Interviewer: The target is rRNA adenine N(6)-methyltransferase from Mesangiospermae, possibly just one domain.

Target sequence: MVNLINSLFQDEAALRLANASIQTPEYRPINVFVNFYSEPEYKFKVERANFFPQPTVDGGVIRFKIKDAGEYPPVSSNKSFFSMVNSAFNGKRKMLRKSLQHLYSSADIEAALTNIGLPPTARPSELMMDDFVRLHNYLGNV

Starting minibinder: MPIRPLISLLVDFAKEQEAETITINGQEYEVDDVEDTVDAVLNAEGFDEDSNELIVVIQPRRR

Predicted starting complex, target first:
């Protein structure tokens, strides 16, 4: 049996790790990275009544299915990929062509986004993990 | 296996959430220094580095 925790923020934190959808404020670099290494799954809520003393919020349990080394998305460099994703979310409201311009020209970013089927004005919240992989790999070839 | 980088991400996340502890595969760890916590998880008795599964519970500060 997994150990279960109750706290004001635990269930919300568990939901953010496992279930944050693209195009939501909850979608952050951690979601891209966790999906790169694993398949996270929110398993169940532990109701607050199961704890003593009883907390004000319920707890949450997450299972991570870890990918084998050969199952990783094919990126040329993990360090480069993670740096790009972190940069993409820096300045949260910026378009990728602006947030990544210290790594690649805006024209190259726009061309890469178009090539992978996304708007040249895309923001990081519009990209799934696989989209970031394709973006990174295209930009590594320019 | 990529288990160390994933554990590192989870411990960092717990620290960012101001959690005092993180529970991984039924064992509770204090979240102070990220690298020390990661080492404690990987060196825990019964930890299976070949497992394809982690069960994680994240707990904010109790106070």
């Amino acid at each position: 049996m997994v150990n279960l925790i109750n706290s004001l923020f635990q269930d919300e934190a568990a939901l953010r790790l496992a279930n944050a959808s693209i195009q939501t404020p909850e979608y952050r670099p951690i979601n891209v990275f966790v999906n790169f290494y694993s398949e996270p799954e929110y398993k169940f809520k532990v109701e607050r009544a199961n704890f003593f003393p009883q907390p004000t919020v319920d707890g949450g349990v997450i299972r991570f299915k870890i990918k084998d080394a050969g199952e990783y998305p094919p990126v040329s460099s993990n360090k480069s990929f993670f740096s790009m994703v972190n940069s993409a979310f820096n300045g949260k409201r910026k378009m990728l062509r602006k947030s990544l311009q210290h790594l690649y020209s805006s024209a190259d970013i726009e061309a890469a986004l178009t090539n992978i089927g996304l708007p040249p004005t895309a923001r990081p919240s519009e990209l799934m993990m696989d989209d970031f992989v394709r973006l990174h790999n295209y930009l590594g070839n320019v | 296996m990529p288990i160390r980088p994933l554990i590192s991400l989870l411990v960092d996340f717990a620290k960012e959430q101001e959690a005092e502890t993180i529970t991984i595969n039924g064992q509770e760890y204090e979240v102070d220094d990220v690298e020390d916590t990661v080492d404690a998880v990987l060196n825990a008795e019964g930890f299976d580095e070949d497992s394809n599964e982690l069960i994680v519970v994240i707990q904010p500060r109790r106070r």

Designer: Every structure and every verdict on binding here is a computed prediction, not a measurement.

Interviewer: Is p.Gly26Leu + p.Leu54Met an improvement or a regression?

Designer: A large predicted regression, with no reliable pose. Binder loop residue 26 had no stable contact, but Leu54, in strand 3, paired backbones with target Phe64 and packed against Phe64 and Ile66. Flexible methionine may fit poorly, or the loop may need glycine.

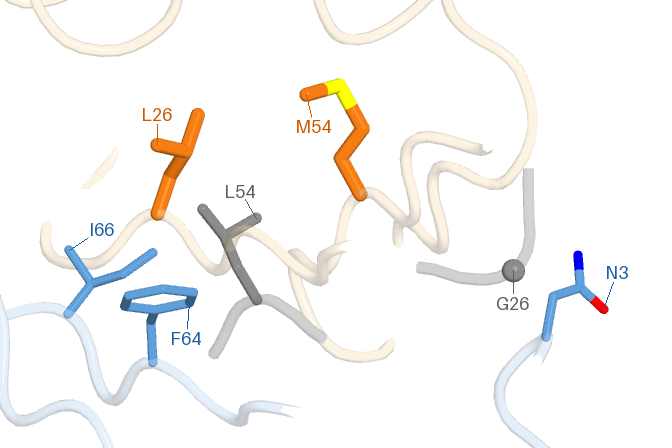
Binder p.Leu54Met and p.Gly26Leu overlaid on the earlier pose near target Asn3, Phe64 and Ile66, with old side chains gray, new ones orange and target residues blue. These views use one predicted model apiece and draw its polar contacts as dashes; the text follows the consensus of the predictions, so the two can differ.

Interviewer: Does p.Phe13Lys + p.Asn52Tyr tighten or loosen binding?

Designer: The prediction is looser, and the pose uncertain. Binder Phe13, in helix 1, lay against target Ala13, Arg16, Leu17 and Ile30, a largely nonpolar patch that probably disfavors lysine. Loop residue Asn52 also had a backbone hydrogen bond to target Ile66, so either change could matter.

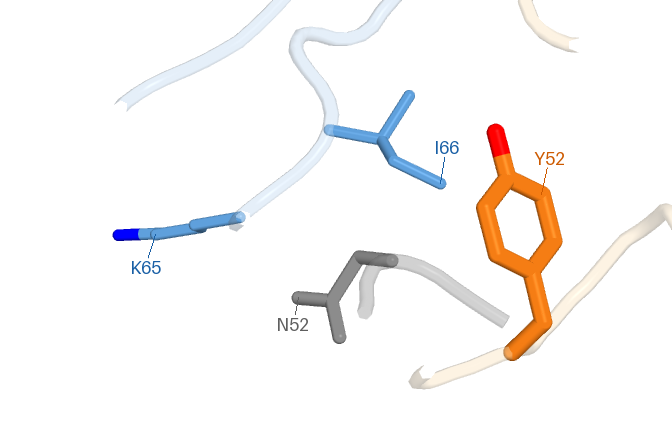
Binder p.Asn52Tyr overlaid on the earlier pose beside target Lys65 and Ile66.

Interviewer: Evaluate p.Gly26Lys + p.Ile55Val: better, worse or equivalent?

Designer: Equivalent, as modelled. Binder position 26 stays off the interface and evidently tolerates losing glycine. In strand 3, the shorter Val55 only grazes target Arg63, where isoleucine packed, while binder Pro60 picks up target Pro55. The baseline stands.

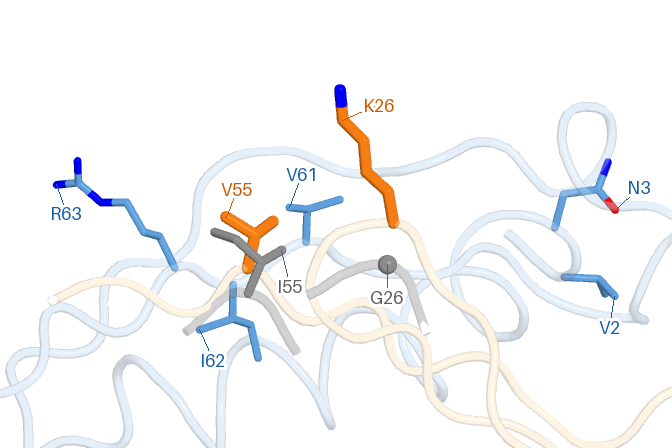
Binder p.Ile55Val and p.Gly26Lys with target Val61, Ile62 and Arg63.

Interviewer: Does p.Leu9Met + p.Gln59Gly outperform the baseline?

Designer: No, it's predicted to be on par, so neither is kept. Binder Met9 covers the same hydrophobic target residues as leucine: Ile30, Phe33 and Tyr37. In the binder loop, Gly59 adds a backbone hydrogen bond to target Gln10, without net benefit.

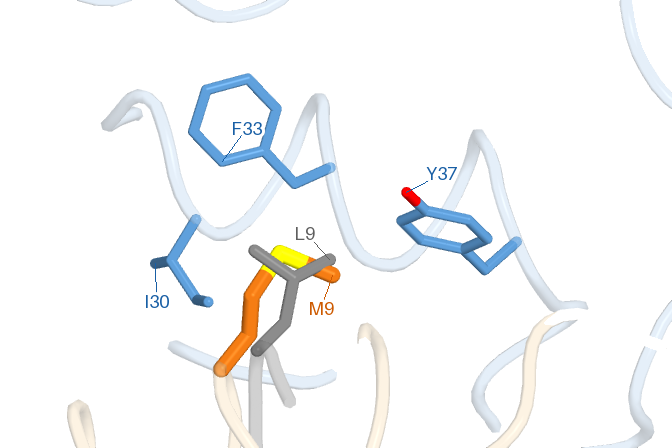
Binder p.Leu9Met against target Ile30, Phe33 and Tyr37.

Interviewer: Is p.Phe13Gln + p.Glu53Ala a gain or a setback?

Designer: A predicted setback. Binder Gln13 keeps only target Leu17 from the ring's patch, and Ala53, in strand 3, forfeits the salt bridge to target Arg63. Either loss could explain it.

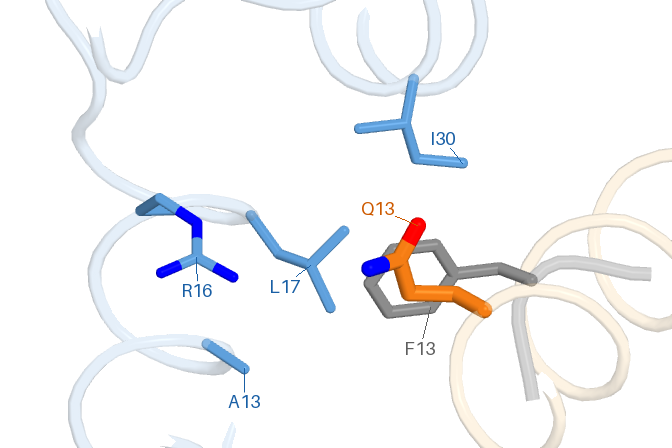
Binder p.Phe13Gln with target Ala13, Arg16, Leu17 and Ile30.

Interviewer: With p.Phe13Tyr + p.Gln17Glu + p.Pro60Val, is binding tighter or looser?

Designer: Tighter, by the prediction, and this becomes the baseline. Binder Tyr13 keeps a ring against target Leu17 and Ile30 and adds a hydrogen bond to Ala13's backbone. Along the same helix, Glu17 turns a glancing contact into salt bridges with target Arg16 and Arg28. Binder Val60 merely brushes target Gln10, where proline packed. The new polar contacts plausibly help, though neither is isolated.

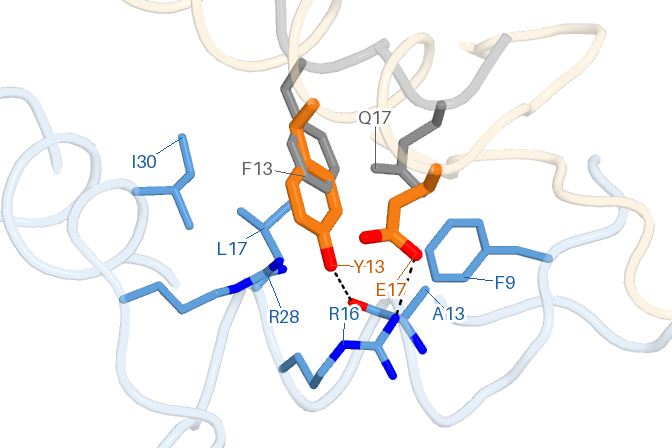
Binder p.Phe13Tyr and p.Gln17Glu with target Ala13, Arg16, Leu17, Arg28 and Ile30.

Interviewer: How does p.Gly46Ala + p.Val57Ala + p.Val60Asn rate?

Designer: Equivalent in predicted binding, so we don't keep it. Binder strand residue 57 loses target Ser7 and Val61, and loop residues 46 and 60 make no lasting contact. The pose shifts, trading backbone bonds to target Phe64 and Ile66 for new packing, including binder Leu6 on Phe64, which may compensate.

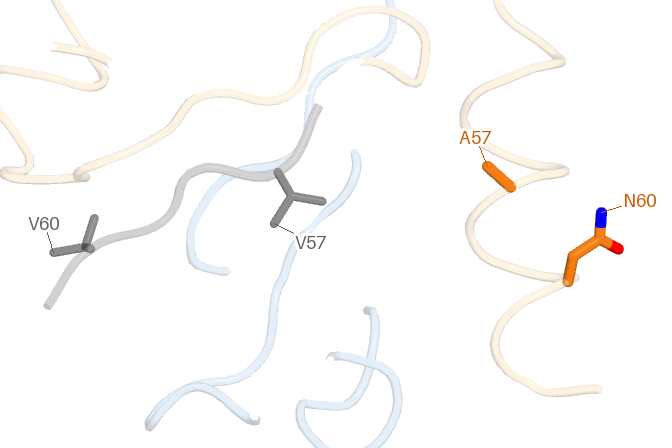
Binder p.Val57Ala and p.Val60Asn, with the old binder overlaid on the new pose and no target residue near enough to draw.

Interviewer: Would p.Ser51Leu + p.Leu54Met beat the baseline?

Designer: No, it's predicted to underperform. The pose moves: binder Met54 leaves target Phe64 to pair backbones with Leu4 and Asn6, while loop residue 51 drifts from target Ile66 toward Val2. Both variants with Met54 fare badly, suggesting leucine suits this strand pairing, though each carries another change.

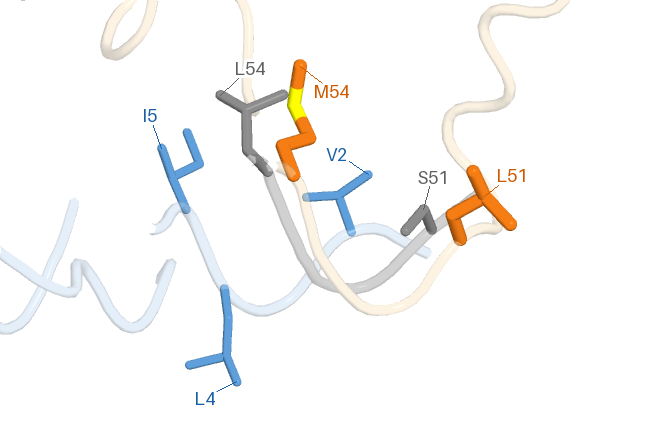
Binder p.Leu54Met and p.Ser51Leu near target Val2, Leu4 and Ile5, with the old binder overlaid on the new pose.

Interviewer: Is p.Ile58Leu + p.Arg61Pro an improvement or a regression?

Designer: A large predicted improvement, and both carry forward. Binder Ile58 rested on target Phe9; Leu58 instead packs on Ala14 and bonds to Gly60's backbone, extending the strand pairing. Branching farther from the backbone may allow that fit. Binder Pro61, like the arginine, hardly contacts the target but might stiffen its loop. Binder Glu17 loses its bridge to target Arg28.

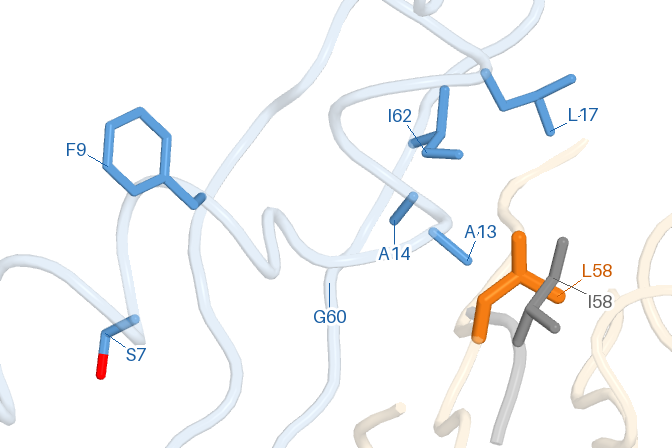
Binder p.Ile58Leu with target Phe9, Ala13, Ala14 and Gly60.

Interviewer: Does p.Asn52Gly + p.Val57Asp strengthen or weaken binding?

Designer: It's predicted to weaken it greatly. Binder Gly52 keeps the backbone bond to target Ile66, and Asp57 still meets Val61, but binder Leu58 loses target Ala14. Aspartate is a poor strand former and now puts charge against a nonpolar neighbor; glycine may add unwanted flexibility.

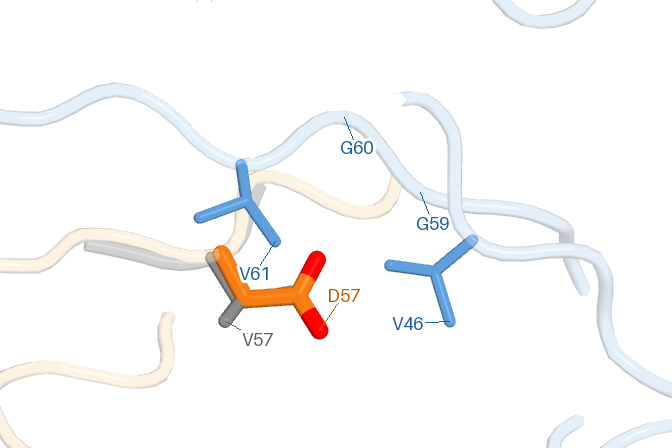
Binder p.Val57Asp with target Val46, Gly59, Gly60 and Val61.

Interviewer: Evaluate p.Pro5Asp + p.Leu10Ile.

Designer: A better binder, as computed, and the new baseline. In helix 1, Asp5 keeps proline's packing on target Tyr37 and adds a hydrogen bond to it. Ile10 stays on target Phe64, while binder Leu6 gains Ser38 and Leu54 regains packing on Phe64. The helix may sit more snugly, through either change.

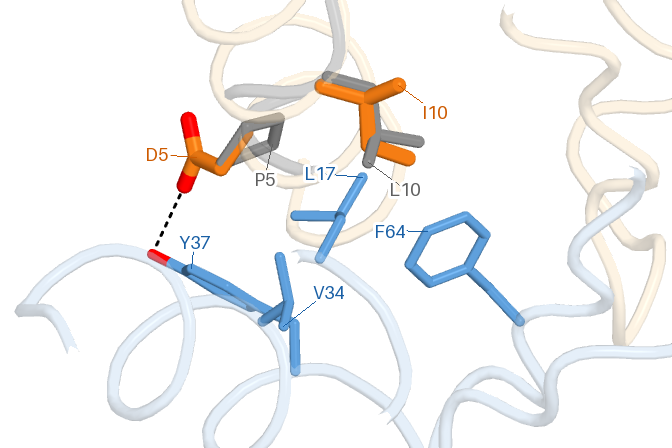
Binder p.Leu10Ile and p.Pro5Asp with target Leu17, Val34, Tyr37 and Phe64.

Interviewer: Does p.Asp5Val + p.Val57Leu + p.Leu58Asn outperform the baseline?

Designer: No, it's predicted to fall far short, in a different pose. Binder Val5 touches target Tyr37 without the hydrogen bond, and Leu57 loses valine's light contacts. Polar Asn58 gives up target Ala13, Ala14 and Gly60, which probably unmoors the strand's end.

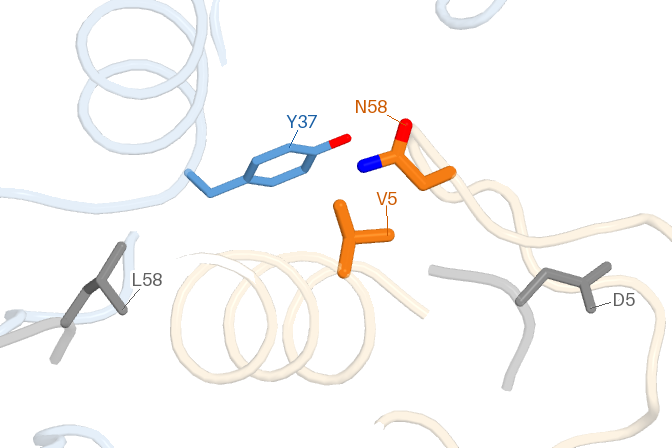
Binder p.Leu58Asn and p.Asp5Val with target Tyr37, the old binder overlaid on the new pose.

Interviewer: Is p.Tyr13Ser + p.Leu58Ile an advance or a regression?

Designer: A large predicted regression. Little Ser13 on the binder retains only target Leu17, losing Ile30 and the hydrogen bond to Ala13. Binder Ile58 keeps its backbone bond to target Gly60 but no longer packs on Ala13 or Ala14. Stripping that patch from both sides is the likely cost.

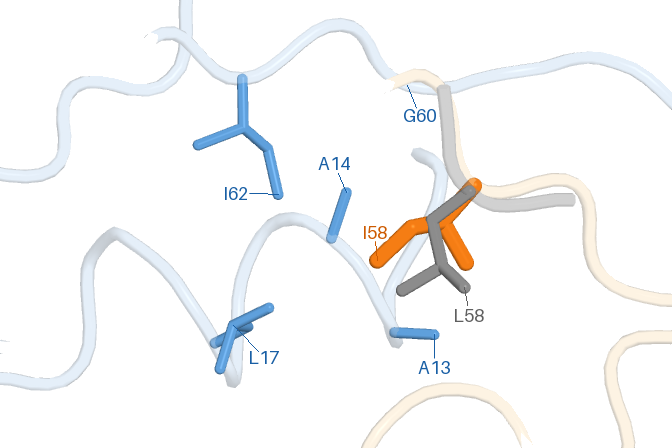
Binder p.Leu58Ile with target Ala13, Ala14, Leu17 and Gly60.

Interviewer: Does p.Gln27Asp + p.Asn52Gly + p.Pro61Arg tighten or loosen binding?

Designer: It loosens it, in the prediction. Binder position 27, in strand 2, stays off the target, Gly52 keeps its bond to target Ile66, and Arg61 only skims the surface. These contacts don't explain the decline.

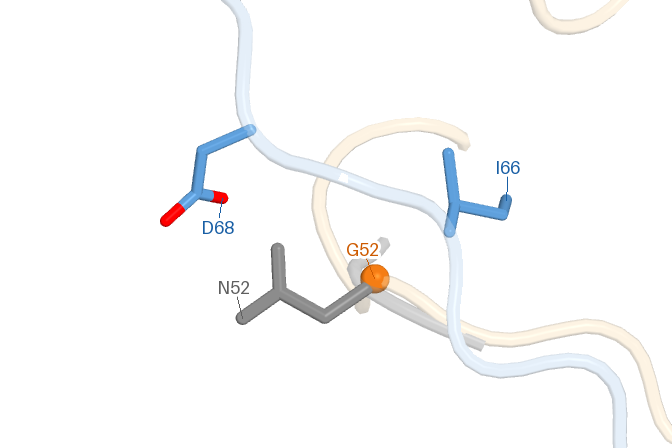
Binder p.Asn52Gly near target Ile66 and Asp68.

Interviewer: And p.Asn52Gly + p.Pro61Arg alone: better, worse or equivalent?

Designer: Predicted worse, so the decline doesn't require binder Asp27. Both positions keep much the same contacts. Adding glycine and removing proline may make the binder's loops floppier, but their effects aren't separated.

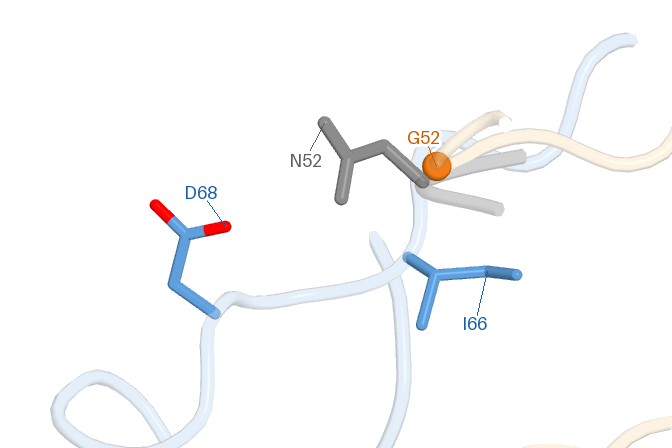
Binder p.Asn52Gly alongside target Ile66 and Asp68.

Interviewer: Would p.Leu6Gln + p.Tyr13Val beat the baseline?

Designer: No, it's predicted to be far worse. Binder Leu6 nestled among target Val34, Tyr37, Ser38 and Phe64; Gln6 trades that packing for a hydrogen bond to Ser38 and contact with Ile66. Binder Val13 still reaches target Leu17 and Ile30 but loses Ala13. The pose shifts and binder Asp5 loses its bond to target Tyr37, suggesting the helix has lost its anchoring.

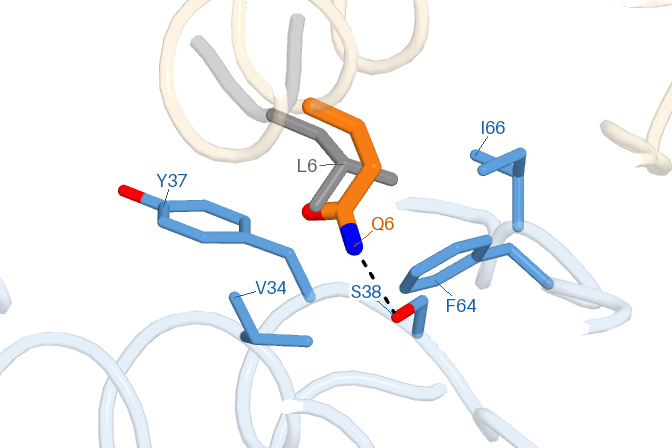
Binder p.Leu6Gln with target Val34, Tyr37, Ser38, Phe64 and Ile66.

Interviewer: Which design is best overall?

Designer: The one carrying p.Pro5Asp + p.Leu10Ile + p.Phe13Tyr + p.Gln17Glu + p.Ile58Leu + p.Pro60Val + p.Arg61Pro. It's predicted to bind far better than the start, with a confidently modelled interface.

Its sequence: MPIRDLISLIVDYAKEEEAETITINGQEYEVDDVEDTVDAVLNAEGFDEDSNELIVVLQVPRR

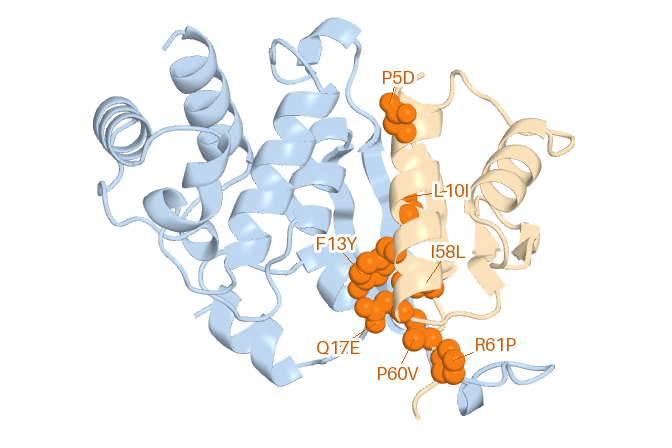
The final complex, target pale blue and binder pale orange, with side chains that differ from the start as orange spheres.

Interviewer: What does this target want from a binder?

Designer: The predictions favor a hydrophobic helix face beside a paired strand. On the binder's helix, that means nonpolar residues at 6, 9 and 10 against target Ile30, Phe33, Val34, Tyr37 and Phe64, and an aromatic at 13, with tyrosine also bonding to target Ala13. Acids suit the edges: binder Asp5 by target Tyr37, Glu17 by Arg16 and Glu53 by Arg63.

Binder residues 52, 54, 56 and 58 pair backbones with target Ile66, Phe64, Ile62 and Gly60. Leucine is favored at 54 and 58, with Asn52 and Pro61 in the flanking loops.

Avoid small or non-aromatic polar residues at 13, glutamine at 6, methionine at 54, aspartate at 57, isoleucine or asparagine at 58, and glycine at 52. These all come from combined changes, so each warning is an inference.